# Shaping a minibinder against a DNA-deoxyinosine glycosylase

A leucine on a strand of the target, a DNA-deoxyinosine glycosylase from the PVC group of bacteria, sits among the aromatic rings of an 81-residue minibinder. All the complexes described here are models, and every binding outcome is predicted from them, not measured.

Target sequence: MSNSFPPVLDRHTHTLILGTMPGTESLRQQQYYAHPRNAFWPIMGTIFGFDPNLPYSARLAELNRHGIGLWDTLKSCERPGSLDAKIKNARYNDFFKLFKSYPNLQNICLNGRGAEKFFRYCCDPEKIPGMKIFLLPSTSPAYAAMSYPQKLEIWRNCLF

Starting binder: MRYSRRFVASLPAERAEEAYRAYEEILAFLYEEKLKVRMGFWVYESPGSGRVRATVELEAEDERDLERLAEFVRRHPLFRQ

Predicted starting complex, target first:
Amino acid sequence: MSNSFPPVLDRHTHTLILGTMPGTESLRQQQYYAHPRNAFWPIMGTIFGFDPNLPYSARLAELNRHGIGLWDTLKSCERPGSLDAKIKNARYNDFFKLFKSYPNLQNICLNGRGAEKFFRYCCDPEKIPGMKIFLLPSTSPAYAAMSYPQKLEIWRNCLF
Amino acid sequence: MRYSRRFVASLPAERAEEAYRAYEEILAFLYEEKLKVRMGFWVYESPGSGRVRATVELEAEDERDLERLAEFVRRHPLFRQ
């Protein structure tokens, strides 16, 4: 059984970025988006003007300073290997509780179709009026159909 | 000043992939034409309904960019009336 990480955000956070579940390298290091070929940190560093090679806590601080939070759609699951299609016994994070605690959240950015697919089952978007929901191209190295410049431009256009 | 448009399509849940394909086509057009539009997109399935609702929300400060993308969405088979 694998457990996702606690959310990273504060009272000023306006945009929450959601993945499905941390990948193998992220679980090993206990850090969001730890795989060295994941485009997430390079994209964030470019958009918000910080060095993506900063220590992890400093990278999180840079996101929070810009109103960006992190979490995943799943709280826990059983997954042979790292394939989302093999997820069993999924438990979802409680987004309604989070939204009550963080009323400045206005945007949910789903990092890849896996995150969107599970989000479909755990939160009715029509029950959170005023929340804007975006599907973004996955930053995972496994998603190679889109080039890095294309991903960057789409992520930048969404976040500003 | 911001301009906005909203498009909604309802379809059987077994056809939900059509909504994602439409999203990818709209996104490609937005990128190729360099339109400055924020495009929200989500698919929701009410429990037990057997149907999904796909929503596209467009928001832009440039009315011309918004109208160009909105026209593309309006003419897409999934969102065409």

Each candidate mutates the running best, initially the starting binder. Its mutations carry forward only if it becomes the new running best.

## The second strand and the first helix

Binder Lys36, in a loop, grazes target Asn157, while Phe41, on the binder's second strand, rests on target Leu135 and hydrogen-bonds backbone to backbone with Ile133. What do K36R and F41I do together?

This candidate is expected to be a much weaker binder. Arg36 remains peripheral, and Ile41 meets Leu135 but loses the backbone bond. Removing the ring is the likelier cause, though the mutations are not tested apart.

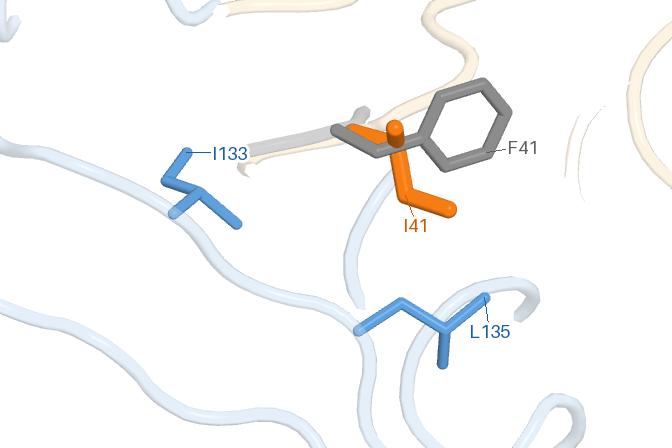
F41I beside target Ile133 and Leu135, with the old side chain gray, the new one orange and target residues blue. The close-ups each come from a single predicted structure, whose polar contacts are dashed; the discussion ignores those that don't recur across predictions.

On the binder's first helix, Leu27 lies against target Ile154. How does L27F fare?

The prediction is weaker binding. Phe27 reaches target Met146 as well as Ile154, and binder Phe41 gains a backbone bond to target Leu135, so the contacts do not explain the loss.

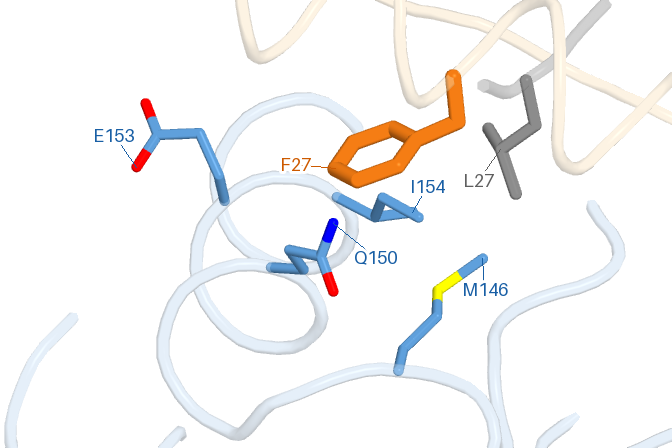
L27F with target Met146, Gln150, Glu153 and Ile154.

What if L27F, beside target Ile154, comes with E17Y, which replaces a helix glutamate salt-bridged to target Arg113?

A far weaker binder is expected. The model cannot place it reliably, so its contacts are unknown. Losing the charge pair plausibly adds to the cost of L27F.

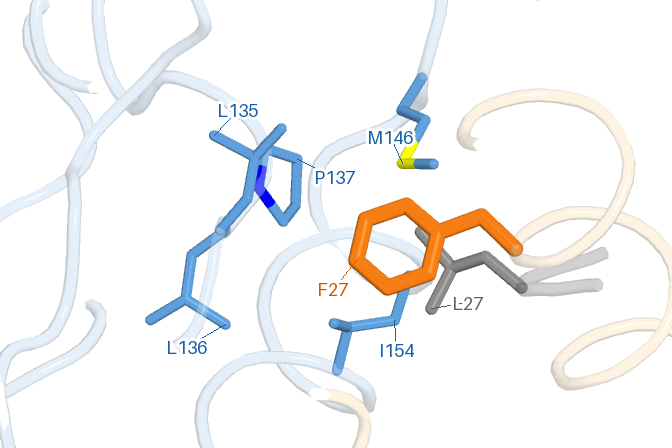
L27F with target Leu135, Leu136, Pro137, Met146 and Ile154.

Binder Tyr23, on the same helix, leans on target Leu135 and hydrogen-bonds to its backbone. What follows from Y23W?

The candidate is expected to be a much stronger binder and becomes the running best. Trp23 keeps both interactions and spreads onto target Arg113, Leu136 and Pro137. The indole probably suits this patch by offering a broader face while still donating a hydrogen bond. Elsewhere, binder Glu24, Leu27 and Tyr31 gain contacts with target Tyr143, Met146 and Pro149, respectively, while binder Val37 loses its backbone bond to target Asn157.

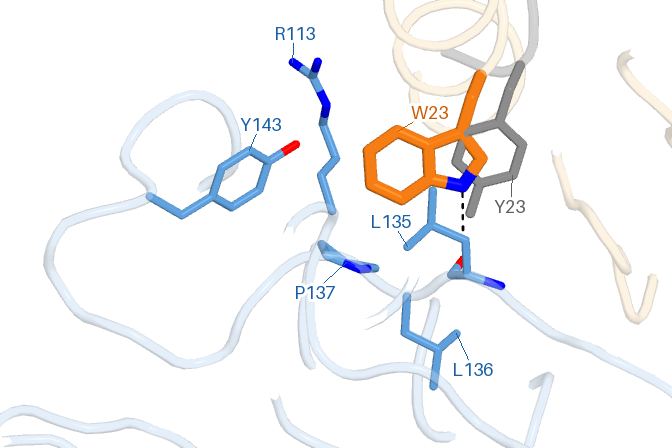
Y23W with target Arg113, Leu135, Leu136, Pro137 and Tyr143.

Met39, on the binder's second strand, only brushes target Phe134. What is the effect of M39I?

Binding is predicted to weaken. Ile39 is just as marginal a contact, and binder Tyr44 gains one with target Cys123. Neither accounts for the decline.

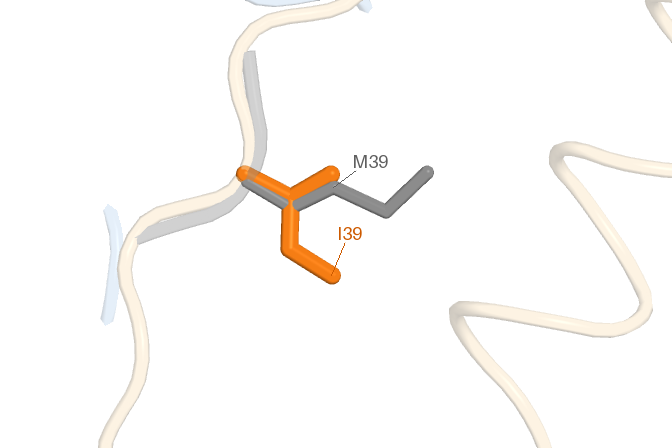
M39I, with no target residue near enough to draw.

## Along the helix and around the rim

Binder Tyr31 lays its ring against Pro149, Gln150 and Glu153 of a target helix. How does Y31Q compare?

It is expected to be a weaker binder. Gln31 hydrogen-bonds to target Glu153 and the Gln150 backbone and touches Ile154, but leaves Pro149. Among other shifts, binder Glu24 trades target Tyr143 for Arg113, and binder Leu27 loses target Met146. The new polar bonds apparently cannot replace a ring's packing.

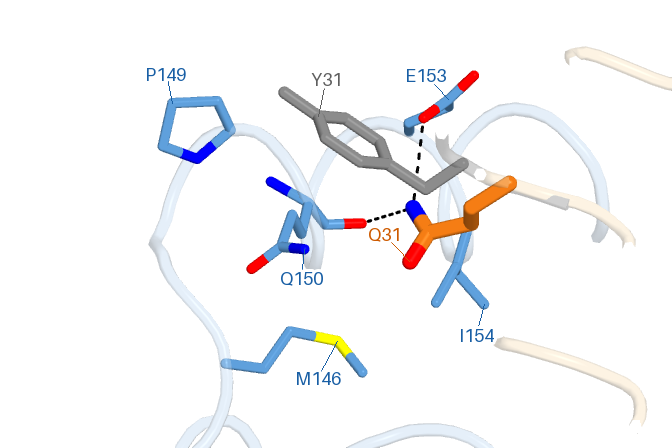
Y31Q with target Met146, Pro149, Gln150, Glu153 and Ile154.

The binder's helical Ala16 has no lasting target contact, and its third-strand Val52 skims target Arg120. What happens with A16E and V52L?

A stronger binder is expected, and both mutations join the running best. Glu16 lies just within reach of target Arg113 and Arg120, while Leu52 still only skims Arg120. A negative charge near these arginines may help, but neither mutation can be credited alone.

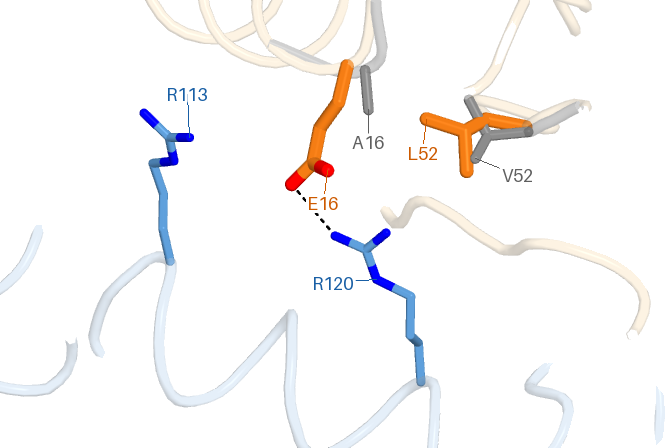
A16E and V52L with target Arg113 and Arg120.

Farther along the binder's helix, Ala28 has no steady partner, and Tyr31 covers target Pro149, Gln150 and Glu153. What comes of A28T with Y31F?

Predicted binding is about the same. Thr28 grazes target Met146 and Gln150, and Phe31 keeps the ring's contacts, suggesting that the hydroxyl is dispensable.

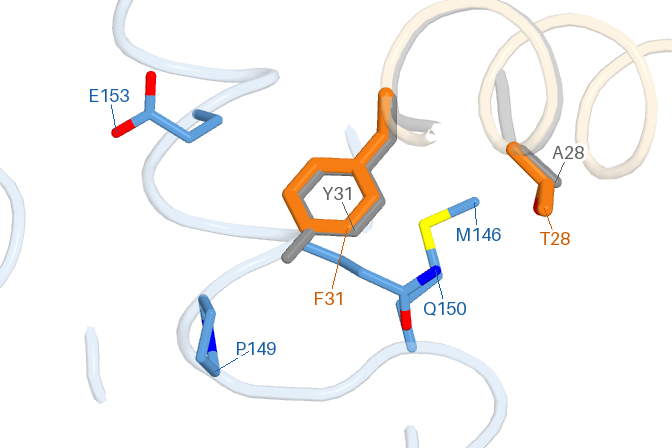
Y31F and A28T with target Met146, Pro149, Gln150 and Glu153.

Neither Glu32 on the binder's helix nor Glu57 on its third strand consistently meets the target. Do E32K and E57N matter?

The candidate is expected to bind about as well. The new side chains also lack steady partners, probably leaving the altered charges too remote to count.

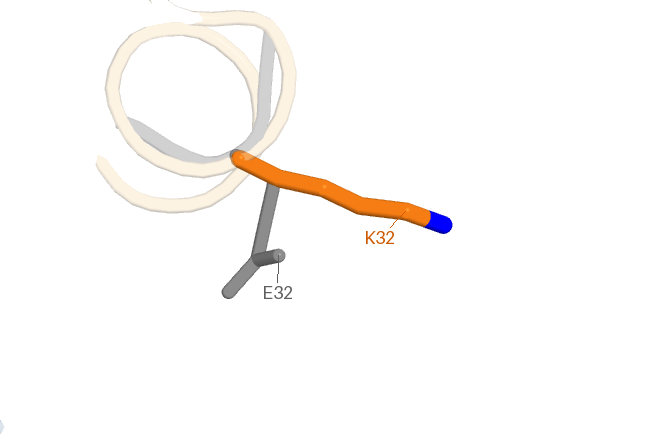
E32K, with no target residue close enough to show.

Arg6, on the binder's first strand, has no regular target contact, while its second-strand Gly40 lightly meets target Ile133 and Phe134. Where do R6S and G40Y lead?

They yield what is expected to be a weaker binder. Ser6 stays unengaged, and Tyr40 presses on target Lys132, Ile133 and Phe134. Binder Trp42 gains target Phe119 and Arg120, but binder Arg38 loses its hydrogen bond to target Asn107. The added bulk may shift the strand, although R6S could also contribute.

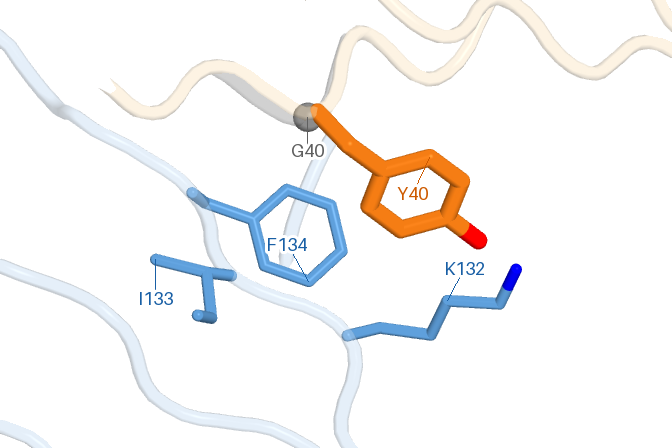
G40Y with target Lys132, Ile133 and Phe134.

Binder Val43, on the second strand, touches target Arg120 and bonds through its backbone to Glu116. What if V43I accompanies Y31F, at the ring facing target Pro149, Gln150 and Glu153?

Little change in binding is predicted. Phe31 again preserves the ring's contacts, and Ile43 adds packing against Glu116 without evident benefit.

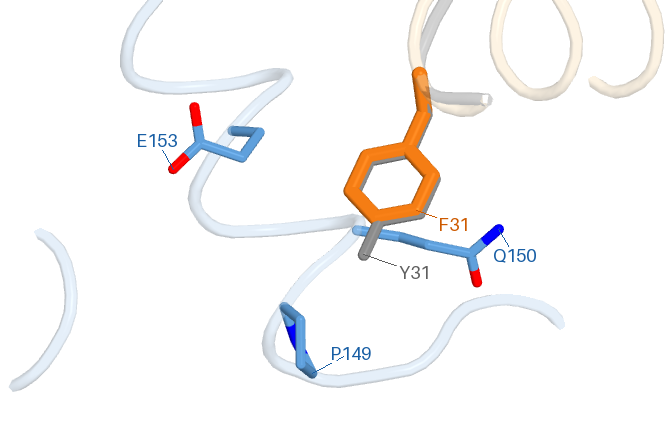
Y31F with target Pro149, Gln150 and Glu153.

## The sheet and its neighbors

Arg2, early in the binder's first strand, holds no steady target contact. What does R2P do?

Expected binding stays roughly level. Pro2 has no partner either, and a position so near the chain's end probably tolerates proline's restricted backbone.

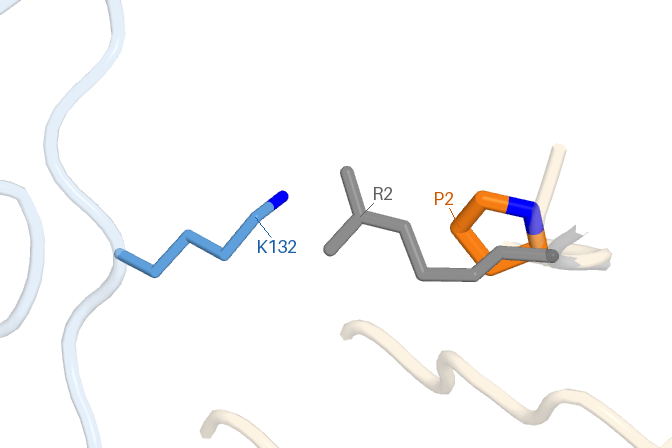
R2P with target Lys132.

Tyr44 ends the binder's second strand and rests on target Asp124 and Pro125. What is the result of Y44I?

The candidate is expected to be a comparable binder. Ile44 meets target Glu126 instead, and a backbone bond to target Asn157 passes from binder Leu35 to Val37. The ring's contacts seem replaceable.

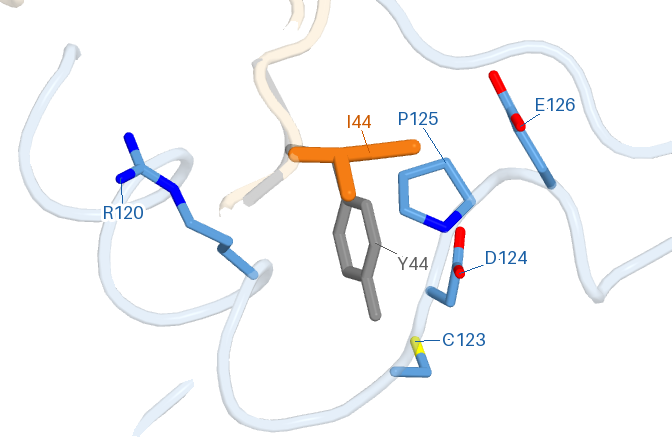
Y44I with target Arg120, Cys123, Asp124, Pro125 and Glu126.

Binder Val43 meets target Glu116 and Arg120, and binder Glu59, on the third strand, forms a salt bridge with target Lys132. How do V43M and E59R fare together?

This candidate is expected to be a stronger binder and takes over as the running best. Met43 keeps the backbone bond to Glu116 and lies against both Glu116 and Arg120, and binder Leu52 now settles on Arg120 too. Arg59 touches Lys132 without a salt bridge, and binder Leu35 loses a backbone bond to target Asn157. Flexible methionine may fit better than branched valine or isoleucine, but Ile43 has the same partners, and neither mutation is isolated.

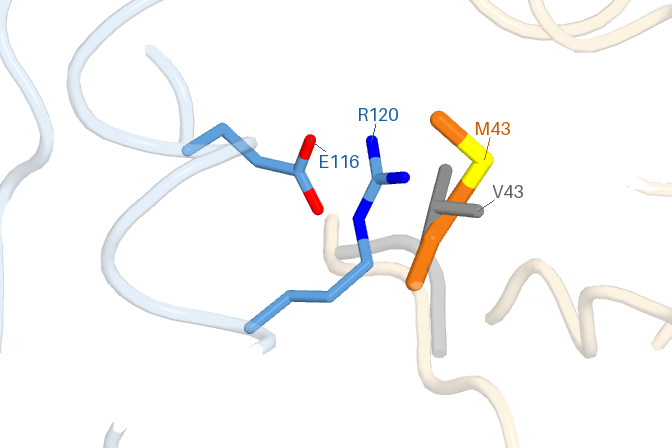
V43M with target Glu116 and Arg120.

On the binder's helix, Tyr20 nestles against target Arg113, Glu116 and Leu135 and hydrogen-bonds to Glu116 and Arg120. Binder Phe41 also touches Leu135 and pairs with the backbone of target Ile133. What do Y20S and F41V bring?

A much weaker binder is expected. Ser20 retains only Arg113, whereas Val41 keeps both of its interactions. Binder Glu24 also loses target Met146, and binder Arg38 loses target Asn107. The contacts point toward Y20S, though losing the Phe41 ring may hurt too.

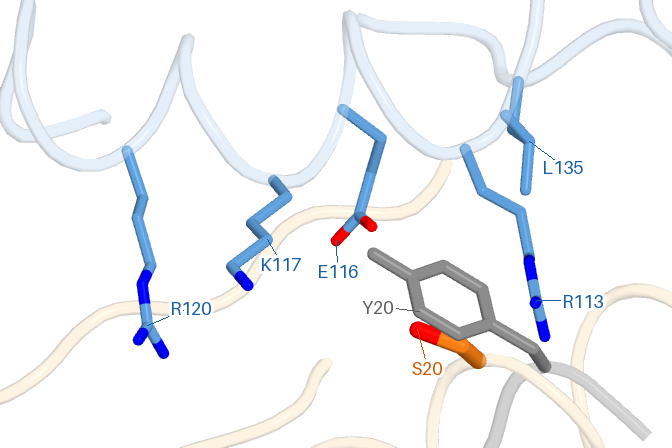
Y20S with target Arg113, Glu116, Lys117, Arg120 and Leu135.

Binder Tyr44 still lies on target Asp124 and Pro125. How does Y44N compare?

Predicted binding hardly moves. Asn44 holds on to Pro125 alone, suggesting that the Asp124 contact adds little.

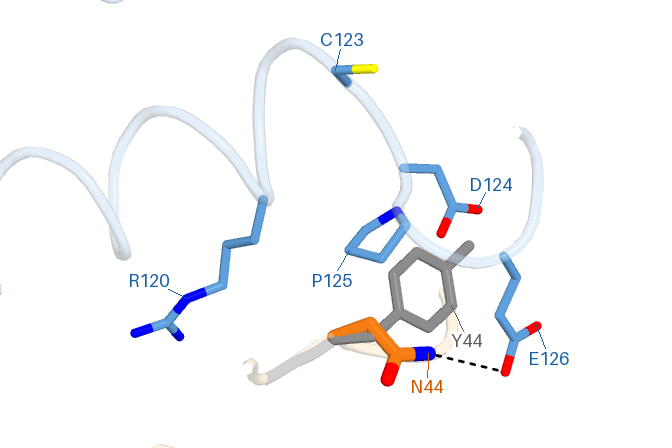
Y44N with target Arg120, Cys123, Asp124, Pro125 and Glu126.

What about Y44A, which swaps that ring beside target Asp124 and Pro125 for a methyl group?

It too is expected to bind about as well. Ala44 touches target Glu126, and binder Glu24 gains packing against target Tyr143. Side-chain size apparently matters little here.

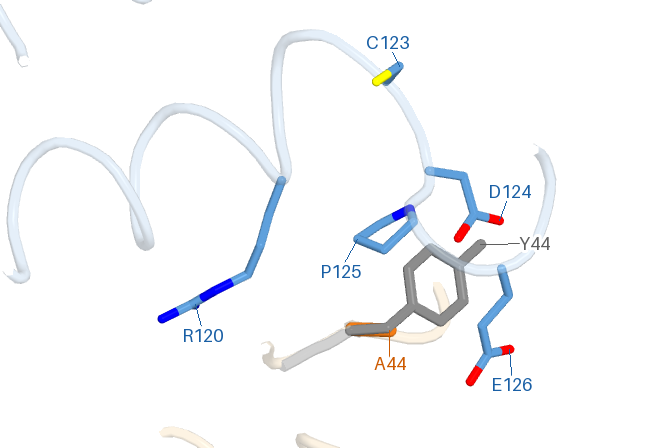
Y44A with target Arg120, Cys123, Asp124, Pro125 and Glu126.

Arg38, on the binder's second strand, lies along target Phe134 and hydrogen-bonds to Asn107 and the Cys158 backbone. What happens when R38K comes with F41Y, at the position engaging target Ile133 and Leu135?

No real difference in binding is predicted. Lys38 bonds to the backbones of target Asn157, Cys158 and Phe160, while Tyr41 keeps the old contacts and adds a backbone bond to Leu135. Preserving the charge and the ring probably explains the tolerance.

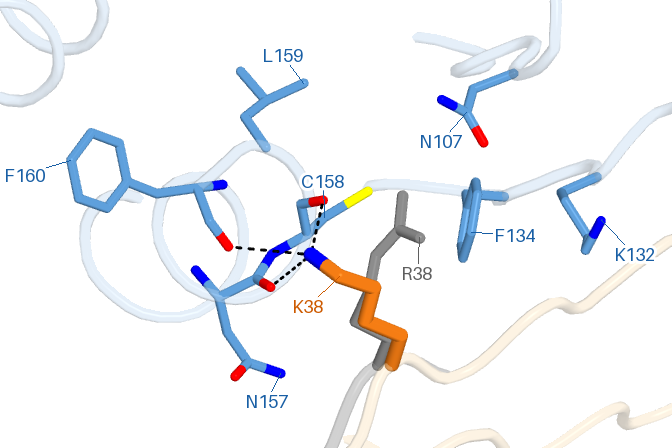
R38K with target Asn107, Lys132, Phe134, Asn157, Cys158 and Phe160.

## The interface as a whole

The overall best carries A16E, Y23W, V43M, V52L and E59R and is expected to be a much stronger binder than the start. In its confidently modeled interface, binder Glu16 forms salt bridges with target Lys117 and Arg120.

Final binder: MRYSRRFVASLPAEREEEAYRAWEEILAFLYEEKLKVRMGFWMYESPGSGRLRATVELRAEDERDLERLAEFVRRHPLFRQ

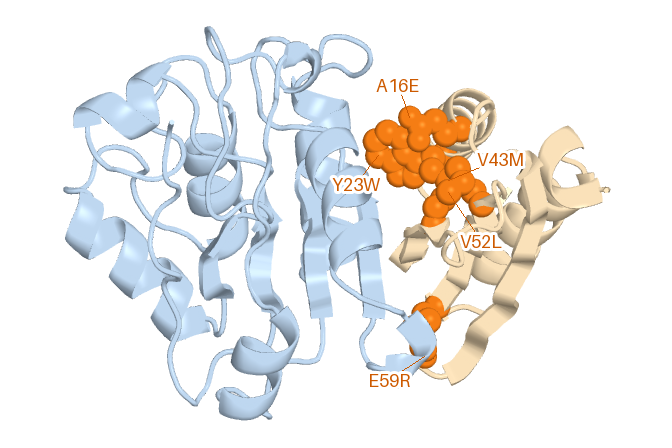
The final complex, with the target pale blue, the binder pale orange and the mutated side chains as orange spheres.

The predictions favor aromatic rings around target Leu135: tryptophan at binder position 23, the clearest single gain, and probably tyrosine at 20 and phenylalanine or tyrosine at 41. Against the target helix bearing Pro149 and Ile154, they prefer leucine to phenylalanine at binder position 27 and a ring to glutamine at 31.

Binder glutamates at 16 and 17 appear to suit the target's basic Arg113, Lys117 and Arg120, though neither is tested alone. Likewise, binder Met43, Leu52 and Arg59 are favored only as members of paired mutations. Position 44 and several sites away from the interface tolerate change.

On the binder strand that pairs with the target, the predictions favor keeping Met39 and Gly40. They argue against isoleucine at 39 and, less certainly, against bulk at 40 or a branched aliphatic side chain at 41.